# Shaping a minibinder for a putative pre-16S rRNA nuclease

Our target is the putative pre-16S rRNA nuclease from Bacillus mycoides.

Target sequence: MRILGLDVGTKTVGVAMSDEMGWTAQGLETIRINEERGHFGFDRISELVKQYNVDKIVVGLPKNMNGTIGPRGEACQQFAENLRNLLQLEVVMWDERLSTMAAERLLISADVSRKKRKQVIDKMAAVVILQGFLDSK

Starting binder: MNGKDFKELARMWPILNDDEQQIFELYITAIHMLITQIKKTKHKIRKRYYIRSLNNHLAEMRKIWLEVKPLHQ

Folding the sequences together gives this model.
Amino acid sequence: MRILGLDVGTKTVGVAMSDEMGWTAQGLETIRINEERGHFGFDRISELVKQYNVDKIVVGLPKNMNGTIGPRGEACQQFAENLRNLLQLEVVMWDERLSTMAAERLLISADVSRKKRKQVIDKMAAVVILQGFLDSK
Amino acid sequence: MNGKDFKELARMWPILNDDEQQIFELYITAIHMLITQIKKTKHKIRKRYYIRSLNNHLAEMRKIWLEVKPLHQ
């Protein structure tokens, strides 16, 4: 059973993949997208789903500090619904706070050397999302 | 990463930039999640998968640490 984990941003999608048993998460890639222009990376995700015979997709659900769903979370929900319809595959949402509550820290971006490190951040965020989901089962 | 690397990371933490801190926080989170599962599982094969994943994250983290450390000295 292969499970794909996604951390959906406006400019990137971080991608993690489970092992064949669905026990551990590994970073796979970061897809460049442009949400504002309607470029969501669905073609690349579809390729990965076919290549690895993915059975389920997990999409991170960002929430406001007070636990409500804001515009970013609504965009992620719409992303998941579009994937569900396009791929005819189970797509579940995972509350990102459930994976990171013990290690919640101040997340402030710096300008220096951002491009390469941003891709690592996106991939590892997807790993944490997917690992949290896998551990819930 | 080994215990010496983690001690050095902790000492240098305040001078790391926000992206560097975020990267290491995410790796530490993933590592702690796996350690928790390793302690809980009694299944021999499942434990091997967790240990392999843990070692992969430690190795990746070390590669990034070796790139970051010289930037600050």
């Amino acid at each position: 059973m292969r499970i794909l984990g996604l951390d959906v941003g406006t400019k990137t999608v971080g991608v993690a993949m489970s092992d064949e048993m669905g026990w551990t998460a590994q970073g796979l890639e970061t897809i460049r997208i442009n949400e504002e222009r309607g470029h969501f990376g669905f073609d690349r995700i579809s390729e990965l789903v076919k290549q690895y015979n993915v059975d389920k997709i997990v999409v991170g659900l960002p929430k406001n500090m007070n636990g409500t769903i804001g515009p970013r979370g609504e965009a992620c929900q719409q992303f998941a619904e579009n994937l569900r319809n396009l791929l005819q595959l189970e797509v579940v949402m995972w509350d990102e706070r459930l994976s990171t509550m013990a290690a919640e820290r101040l997340l402030i971006s710096a300008d220096v050397s951002r491009k390469k490190r941003k891709q690592v951040i996106d991939k590892m965020a997807a790993v944490v999302i997917l690992q949290g989901f896998l551990d819930s089962k | 990463m080994n215990g010496k690397d983690f001690k050095e990371l902790a000492r240098m933490w305040p001078i790391l930039n926000d992206d560097e801190q975020q990267i290491f926080e995410l790796y530490i989170t993933a590592i702690h999640m796996l350690i928790t599962q390793i302690k809980k599982t009694k299944h021999k094969i499942r434990k091997r998968y967790y240990i392999r994943s843990l070692n992969n994250h430690l190795a990746e983290m070390r590669k990034i640490w070796l790139e970051v450390k010289p930037l600050h000295q």

Every structure and binding effect here is predicted by computation rather than measured.

## Binder helix 2 and the area around target Thr24

We begin with N17E/A30V, which, per the model, probably enhances recognition of the target. In a binder loop, Asn17 rests on target Ala110, whereas Glu17 grazes the oppositely charged Arg114. In helix 2, Ala30 hardly reaches the target, while Val30 settles against its Val127 and Val128. Charge matching and better hydrophobic filling could each contribute. Both changes go forward into the parent sequence, our best design so far.

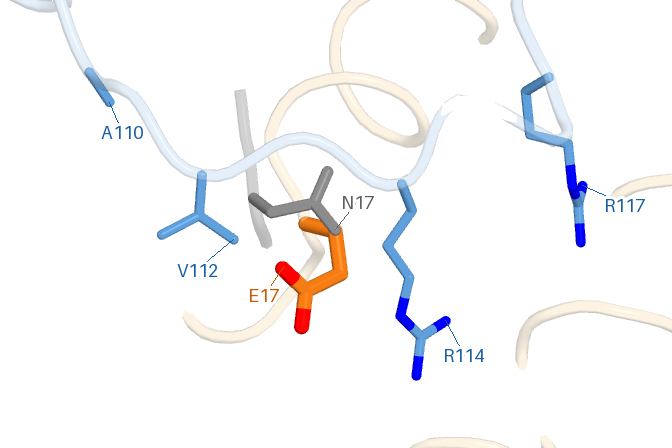
N17E, with the old side chain gray, the new one orange, and target residues including Ala110, Arg114 and Arg117 blue. Here and below, any dashes link polar atoms that lie close in one sampled model; only those that persist from model to model count as bonds in the text.

In trial 2, if the binder takes on L34K/Y50L, its engagement is expected to be severely impaired. Leu34 skims target Thr24 and Gln131; lysine lies against Gln131 and hydrogen-bonds to the target's Ala25 backbone. In helix 3, leucine keeps Tyr50's contact with Thr24. Contacts also appear elsewhere, so the loss is hard to explain, though partly burying lysine's charge may be costly.

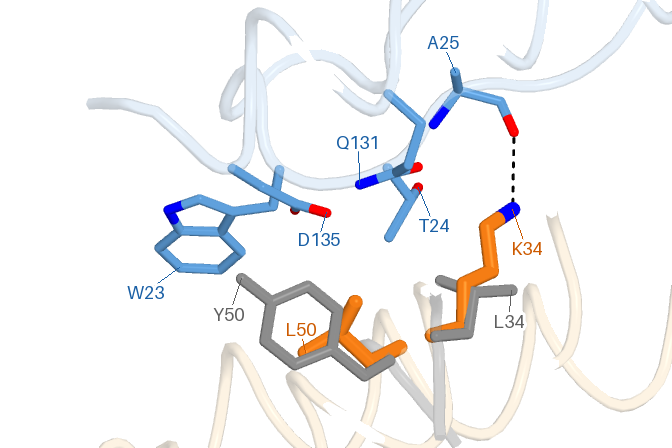
L34K/Y50L beside target Trp23, Thr24, Ala25 and Gln131.

Looking at trial 3, Y50L/V68I, the predicted verdict is neutral. Leu50 again meets target Thr24, and neither valine nor isoleucine at position 68 makes lasting contact with the target. That points to L34K as the likely problem a moment ago. A tie leaves the parent sequence in place.

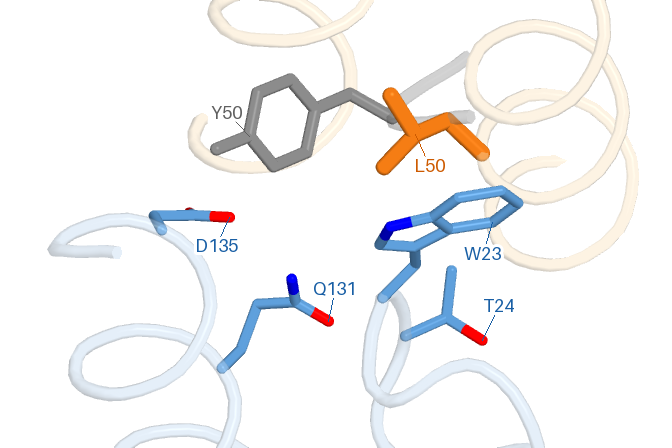
Y50L with target Trp23, Thr24, Gln131 and Asp135.

## The middle of binder helix 2

Relative to the parent sequence, trial 4, T29I/V30L, is predicted to bind about the same. Thr29 sits against target Met101 and Val128, but isoleucine only brushes Val128. Leu30 keeps target Val127 and trades Val128 for Gln131. The extra bulk seems merely to redistribute the packing.

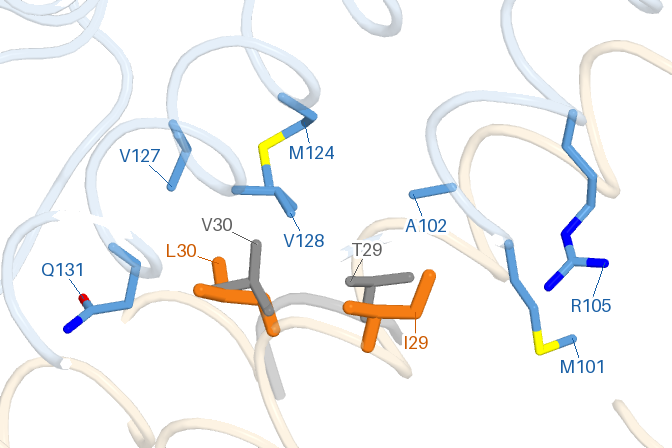
T29I/V30L facing target Met101, Val127, Val128 and Gln131.

As a variant of the parent sequence, trial 5, Y27W/M33L, is predicted to be a weaker binder. Trp27 keeps tyrosine's contact with target Met124 and adds Val120, while Leu33 meets target Gln131 as methionine does. Binder Glu60 loses its hydrogen bond to target Gln26, and binder His57 gains one to the target's Ala25 backbone. These contacts single out neither change.

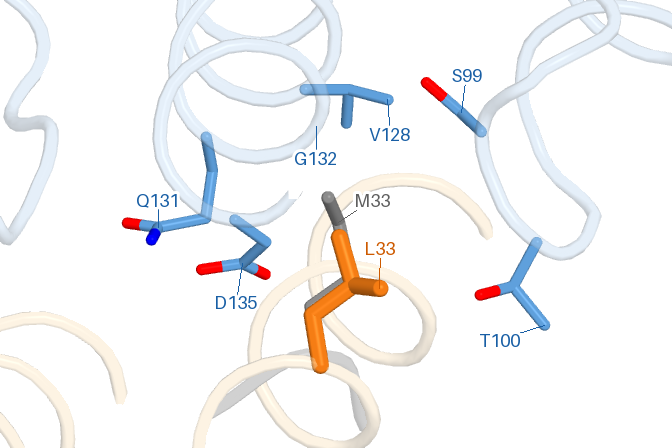
M33L among target Val128, Gln131, Gly132 and Asp135.

Trial 6, Y27F/H43N, gives predicted parity in affinity. Phenylalanine still lies on target Met124, suggesting that Tyr27's hydroxyl is dispensable. In the binder loop, Asn43 gives up histidine's faint touch on target Trp23. We see the same exchange of hydrogen bonds as in trial 5, so that exchange alone is unlikely to explain the earlier loss.

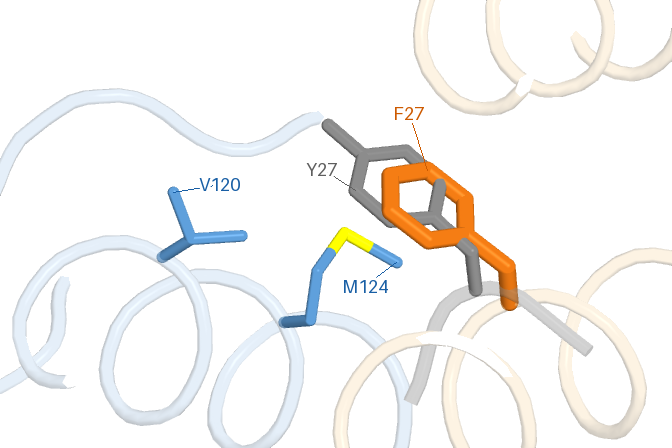
Y27F next to target Val120 and Met124.

## Around target Trp23 and Gln131

Per the model, trial 7, I45F/N56D, probably leaves recognition intact. Both changes are in helix 3. Phenylalanine leans on target Trp23 just as Ile45 does, and position 56 stays at the fringe of target Gln26. An aromatic ring at 45 offers no evident advantage.

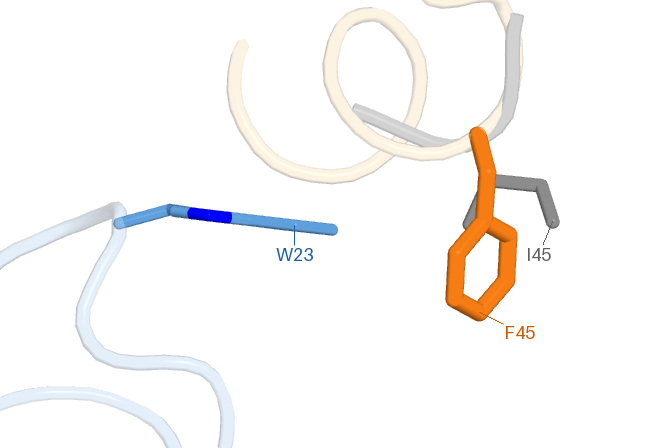
I45F alongside target Trp23.

If the binder takes on Q22G/M33D, our eighth trial, engagement is expected to be preserved. Gly22 gives up glutamine's packing on target Ile121 and only grazes Leu106. Asp33 loses methionine's contact with target Gln131 and sits near the like-charged Asp135. Binder Thr29 also lets go of target Val128. It all looks harmful, and the contacts don't explain the tie.

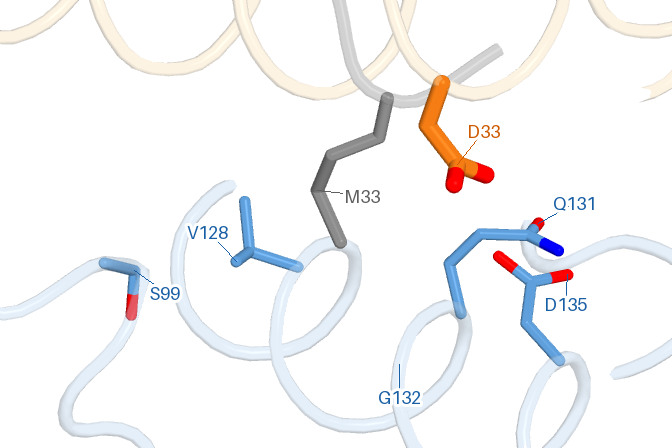
M33D near target Val128, Gln131 and Asp135.

For trial 9, H43Y/Y49P, the computed verdict is strongly unfavorable. Binder Tyr49 nestles against the target's Asp19, Glu20, Met21 and Trp23, and hydrogen-bonds to that glutamate. Proline retains only Trp23, which binder Ile45 now loses, and Tyr43 lacks even histidine's light touch there. Proline is the likelier cause, since it strips away those contacts and may distort helix 3, but this pair doesn't isolate it.

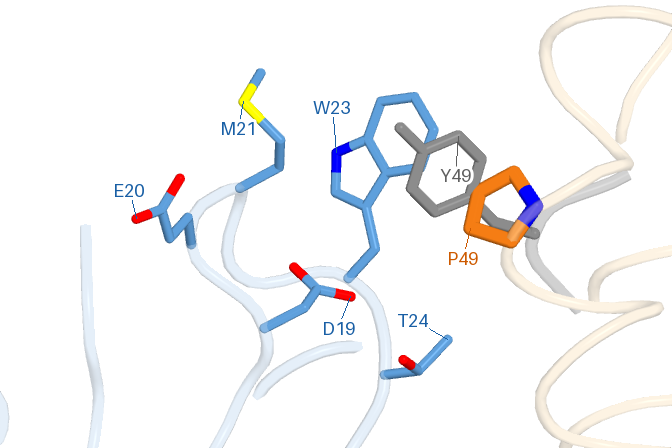
Y49P with target Asp19, Glu20, Met21 and Trp23.

Compared with the parent sequence, trial 10, M33R/R46K, is predicted to bind worse. Arg33 exchanges methionine's packing on target Gln131 for a salt bridge with Asp135. Lys46 lies on target Trp23, as arginine does. Perhaps the salt bridge fails to repay the cost of taking arginine out of water.

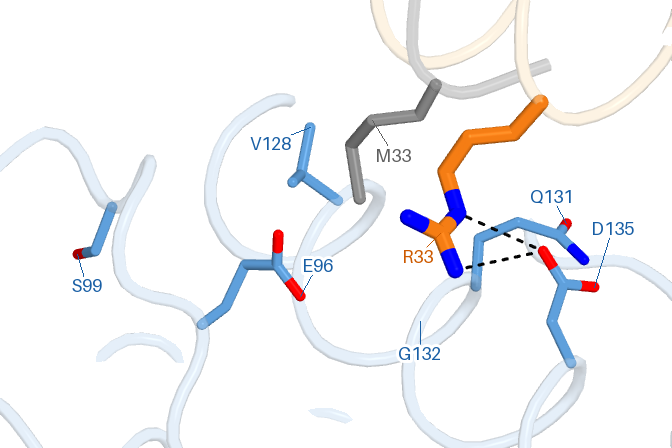
M33R amid target Glu96, Val128, Gln131 and Asp135.

Trial 11, L34I/E60D, is modelled as an equally effective binder. Ile34 firms up leucine's light contact with target Gln131. The shorter Asp60 loses the hydrogen bond to target Gln26, while binder His57 gains one to the target's Ala25 backbone. These shifts may be minor, or they may cancel.

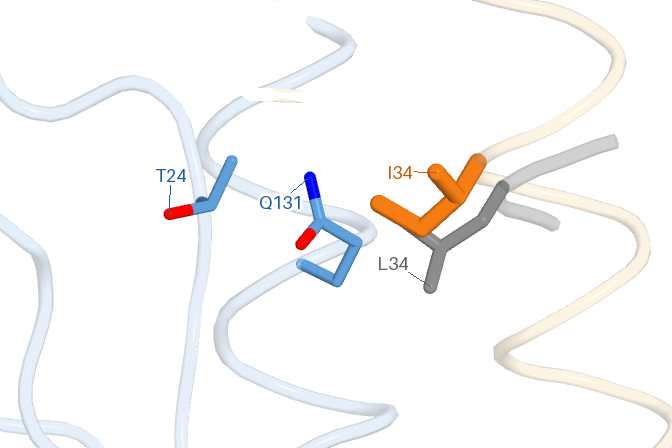
L34I beside target Thr24 and Gln131.

## Along binder helices 2 and 3

With I23E/T29F in trial 12, predicted affinity stays level. Glu23 keeps isoleucine's contacts with target Arg117, Val120 and Ile121, and adds a salt bridge to the arginine, which may offset placing a charge beside hydrophobic residues. Phe29 holds target Val128 and swaps Met101 for Leu98.

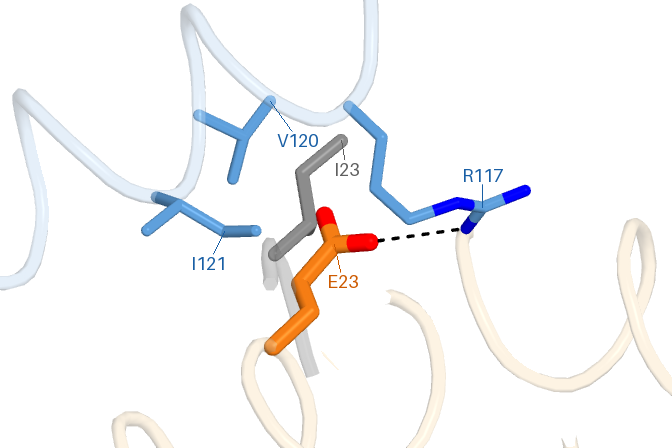
I23E facing target Arg117, Val120 and Ile121.

According to the model, trial 13, T29L/R46M, probably leaves recognition unchanged. Leu29 keeps target Val128 but loses Met101. Methionine takes over Arg46's contact with target Trp23, suggesting that a long side chain matters more there than a positive charge.

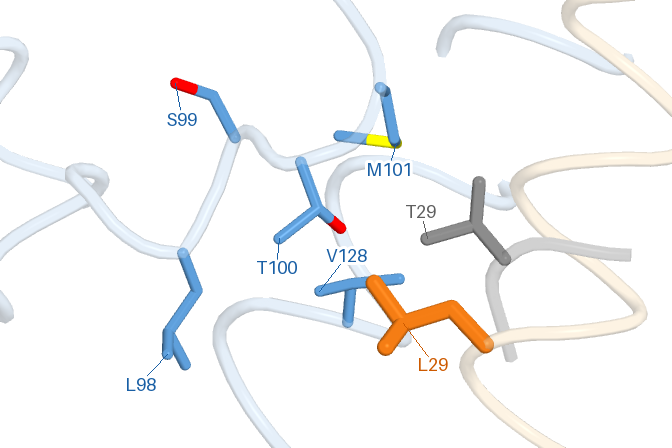
T29L near target Leu98, Met101 and Val128.

Give the binder Q37Y/Y50W, as in trial 14, and its engagement is expected to be greatly impaired. Tyr37 keeps glutamine's contact with target Asp135, hydrogen-bonds to it, and reaches Gln131. Trp50 stays on target Thr24 and adds a hydrogen bond to the Trp23 backbone. Those gains don't account for the loss. One or both larger rings may strain the fit.

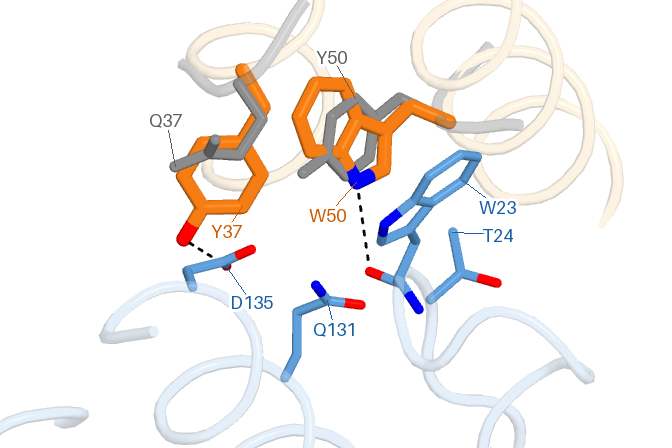
Q37Y/Y50W with target Trp23, Thr24, Gln131 and Asp135.

Turning to trial 15, Q37M/I45Y, the predicted verdict is neutral. Methionine rests on target Asp135 as Gln37 does, so the amide seems unnecessary. Tyr45 touches target Trp23 more lightly than isoleucine, at no apparent net cost.

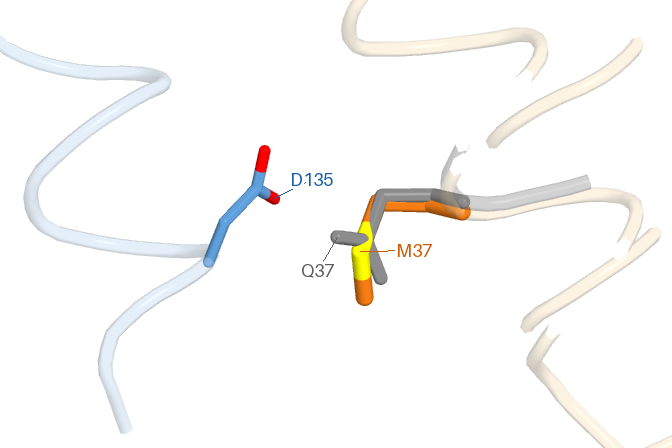
Q37M alongside target Asp135.

Against the parent sequence, trial 16, M33R/Y50L, is predicted to bind less well. Arg33 again trades target Gln131 for a salt bridge with Asp135, and Leu50 keeps target Thr24. Because Y50L is tolerated in trial 3 and both M33R variants lose, arginine is the likely liability.

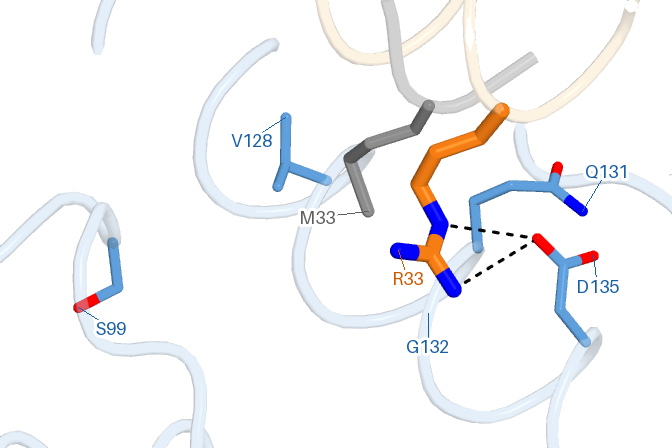
M33R with target Ser99, Gln131, Gly132 and Asp135.

## The N-terminal half of binder helix 2

As a variant of the parent sequence, trial 17, Q22M/I31L, is predicted to be a stronger binder. Met22 keeps glutamine's contact with target Ile121 and adds Arg105. Position 31 has no lasting target contact before or after. Better nonpolar packing by methionine is plausible, though Leu31 could help through the binder's own fold. Both changes join the parent sequence.

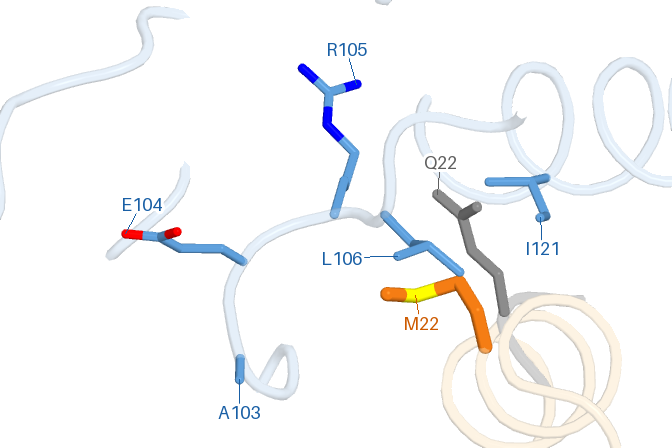
Q22M among target Arg105, Leu106 and Ile121.

Trial 18, D19E/Y50I, yields predicted parity with this new parent sequence. Binder Asp19 forms a salt bridge with target Arg117; glutamate instead lies along target Arg114, Arg117 and Ile121. Binder Glu20 picks up a bridge to Arg117, possibly compensating. Ile50 preserves the contact with target Thr24.

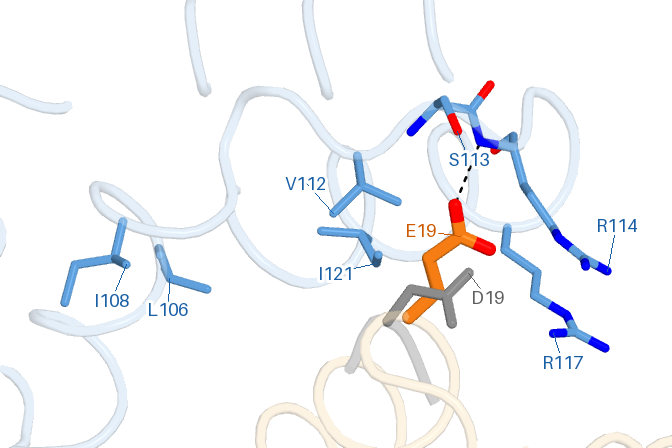
D19E beside target Arg114, Arg117 and Ile121.

Per the model, trial 19, D18P/Y27W, probably leaves recognition intact. Asp18 has no steady partner, while proline grazes target Glu104 from the start of the helix, where it is usually easy to accommodate. Trp27 again spans target Val120 and Met124. Binder Glu17 and Met22 gain packing, while Val30 and Glu60 lose contacts. This tie casts suspicion on M33L in trial 5, although the backgrounds differ.

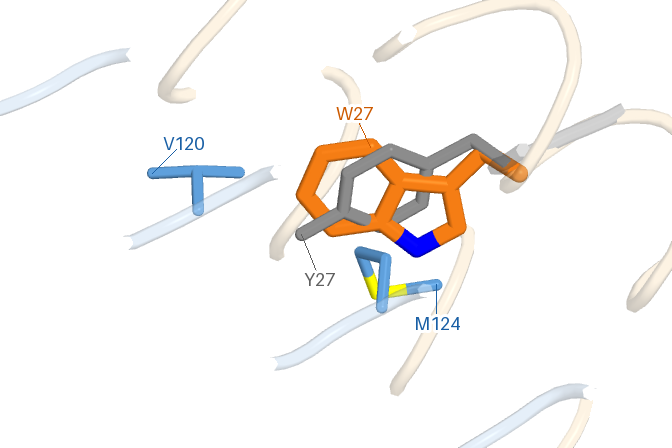
Y27W next to target Val120 and Met124.

## The whole interface

The best design carries N17E/Q22M/A30V/I31L. It is predicted to bind far better than the start, with a confidently modelled interface.

Final binder: MNGKDFKELARMWPILEDDEQMIFELYITVLHMLITQIKKTKHKIRKRYYIRSLNNHLAEMRKIWLEVKPLHQ

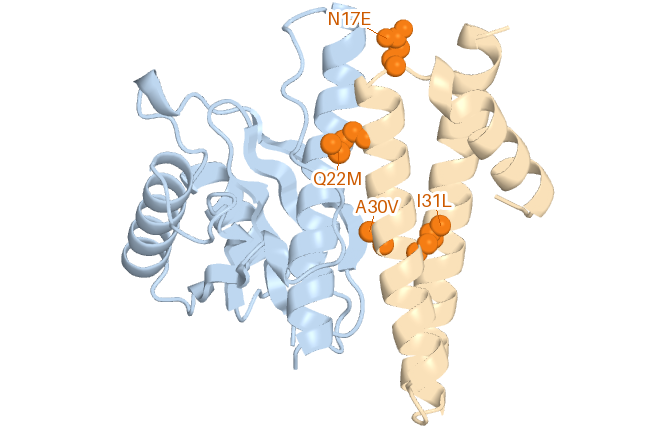
The final complex, with the target pale blue, the binder pale orange, and the side chains of N17E/Q22M/A30V/I31L as orange spheres.

So what does this target want? The predictions favor a largely hydrophobic face on binder helix 2, with Met22, Ile23, Leu26, Tyr27, Thr29 and Val30 covering the target helix from Val120 to Val128. Beside it, the binder's acidic Glu17, Asp19 and Glu20 meet target Arg114 and Arg117. At the other end, flexible, uncharged Met33 and Gln37 suit target Gln131 and Asp135.

On helix 3, the predictions favor keeping Tyr49 against the target loop from Asp19 to Trp23, with side chains at 45 and 46 that offer that tryptophan a nonpolar surface. Tyrosine, leucine or isoleucine can serve at binder position 50, against target Thr24.

They argue against lysine at binder position 34, arginine and possibly leucine at 33, proline at 49, and the bulky pair Q37Y/Y50W. Since every change comes with a partner, these assignments remain inferences. Both predicted gains include added nonpolar packing, whereas a new hydrogen bond or salt bridge is no reliable sign of improvement here.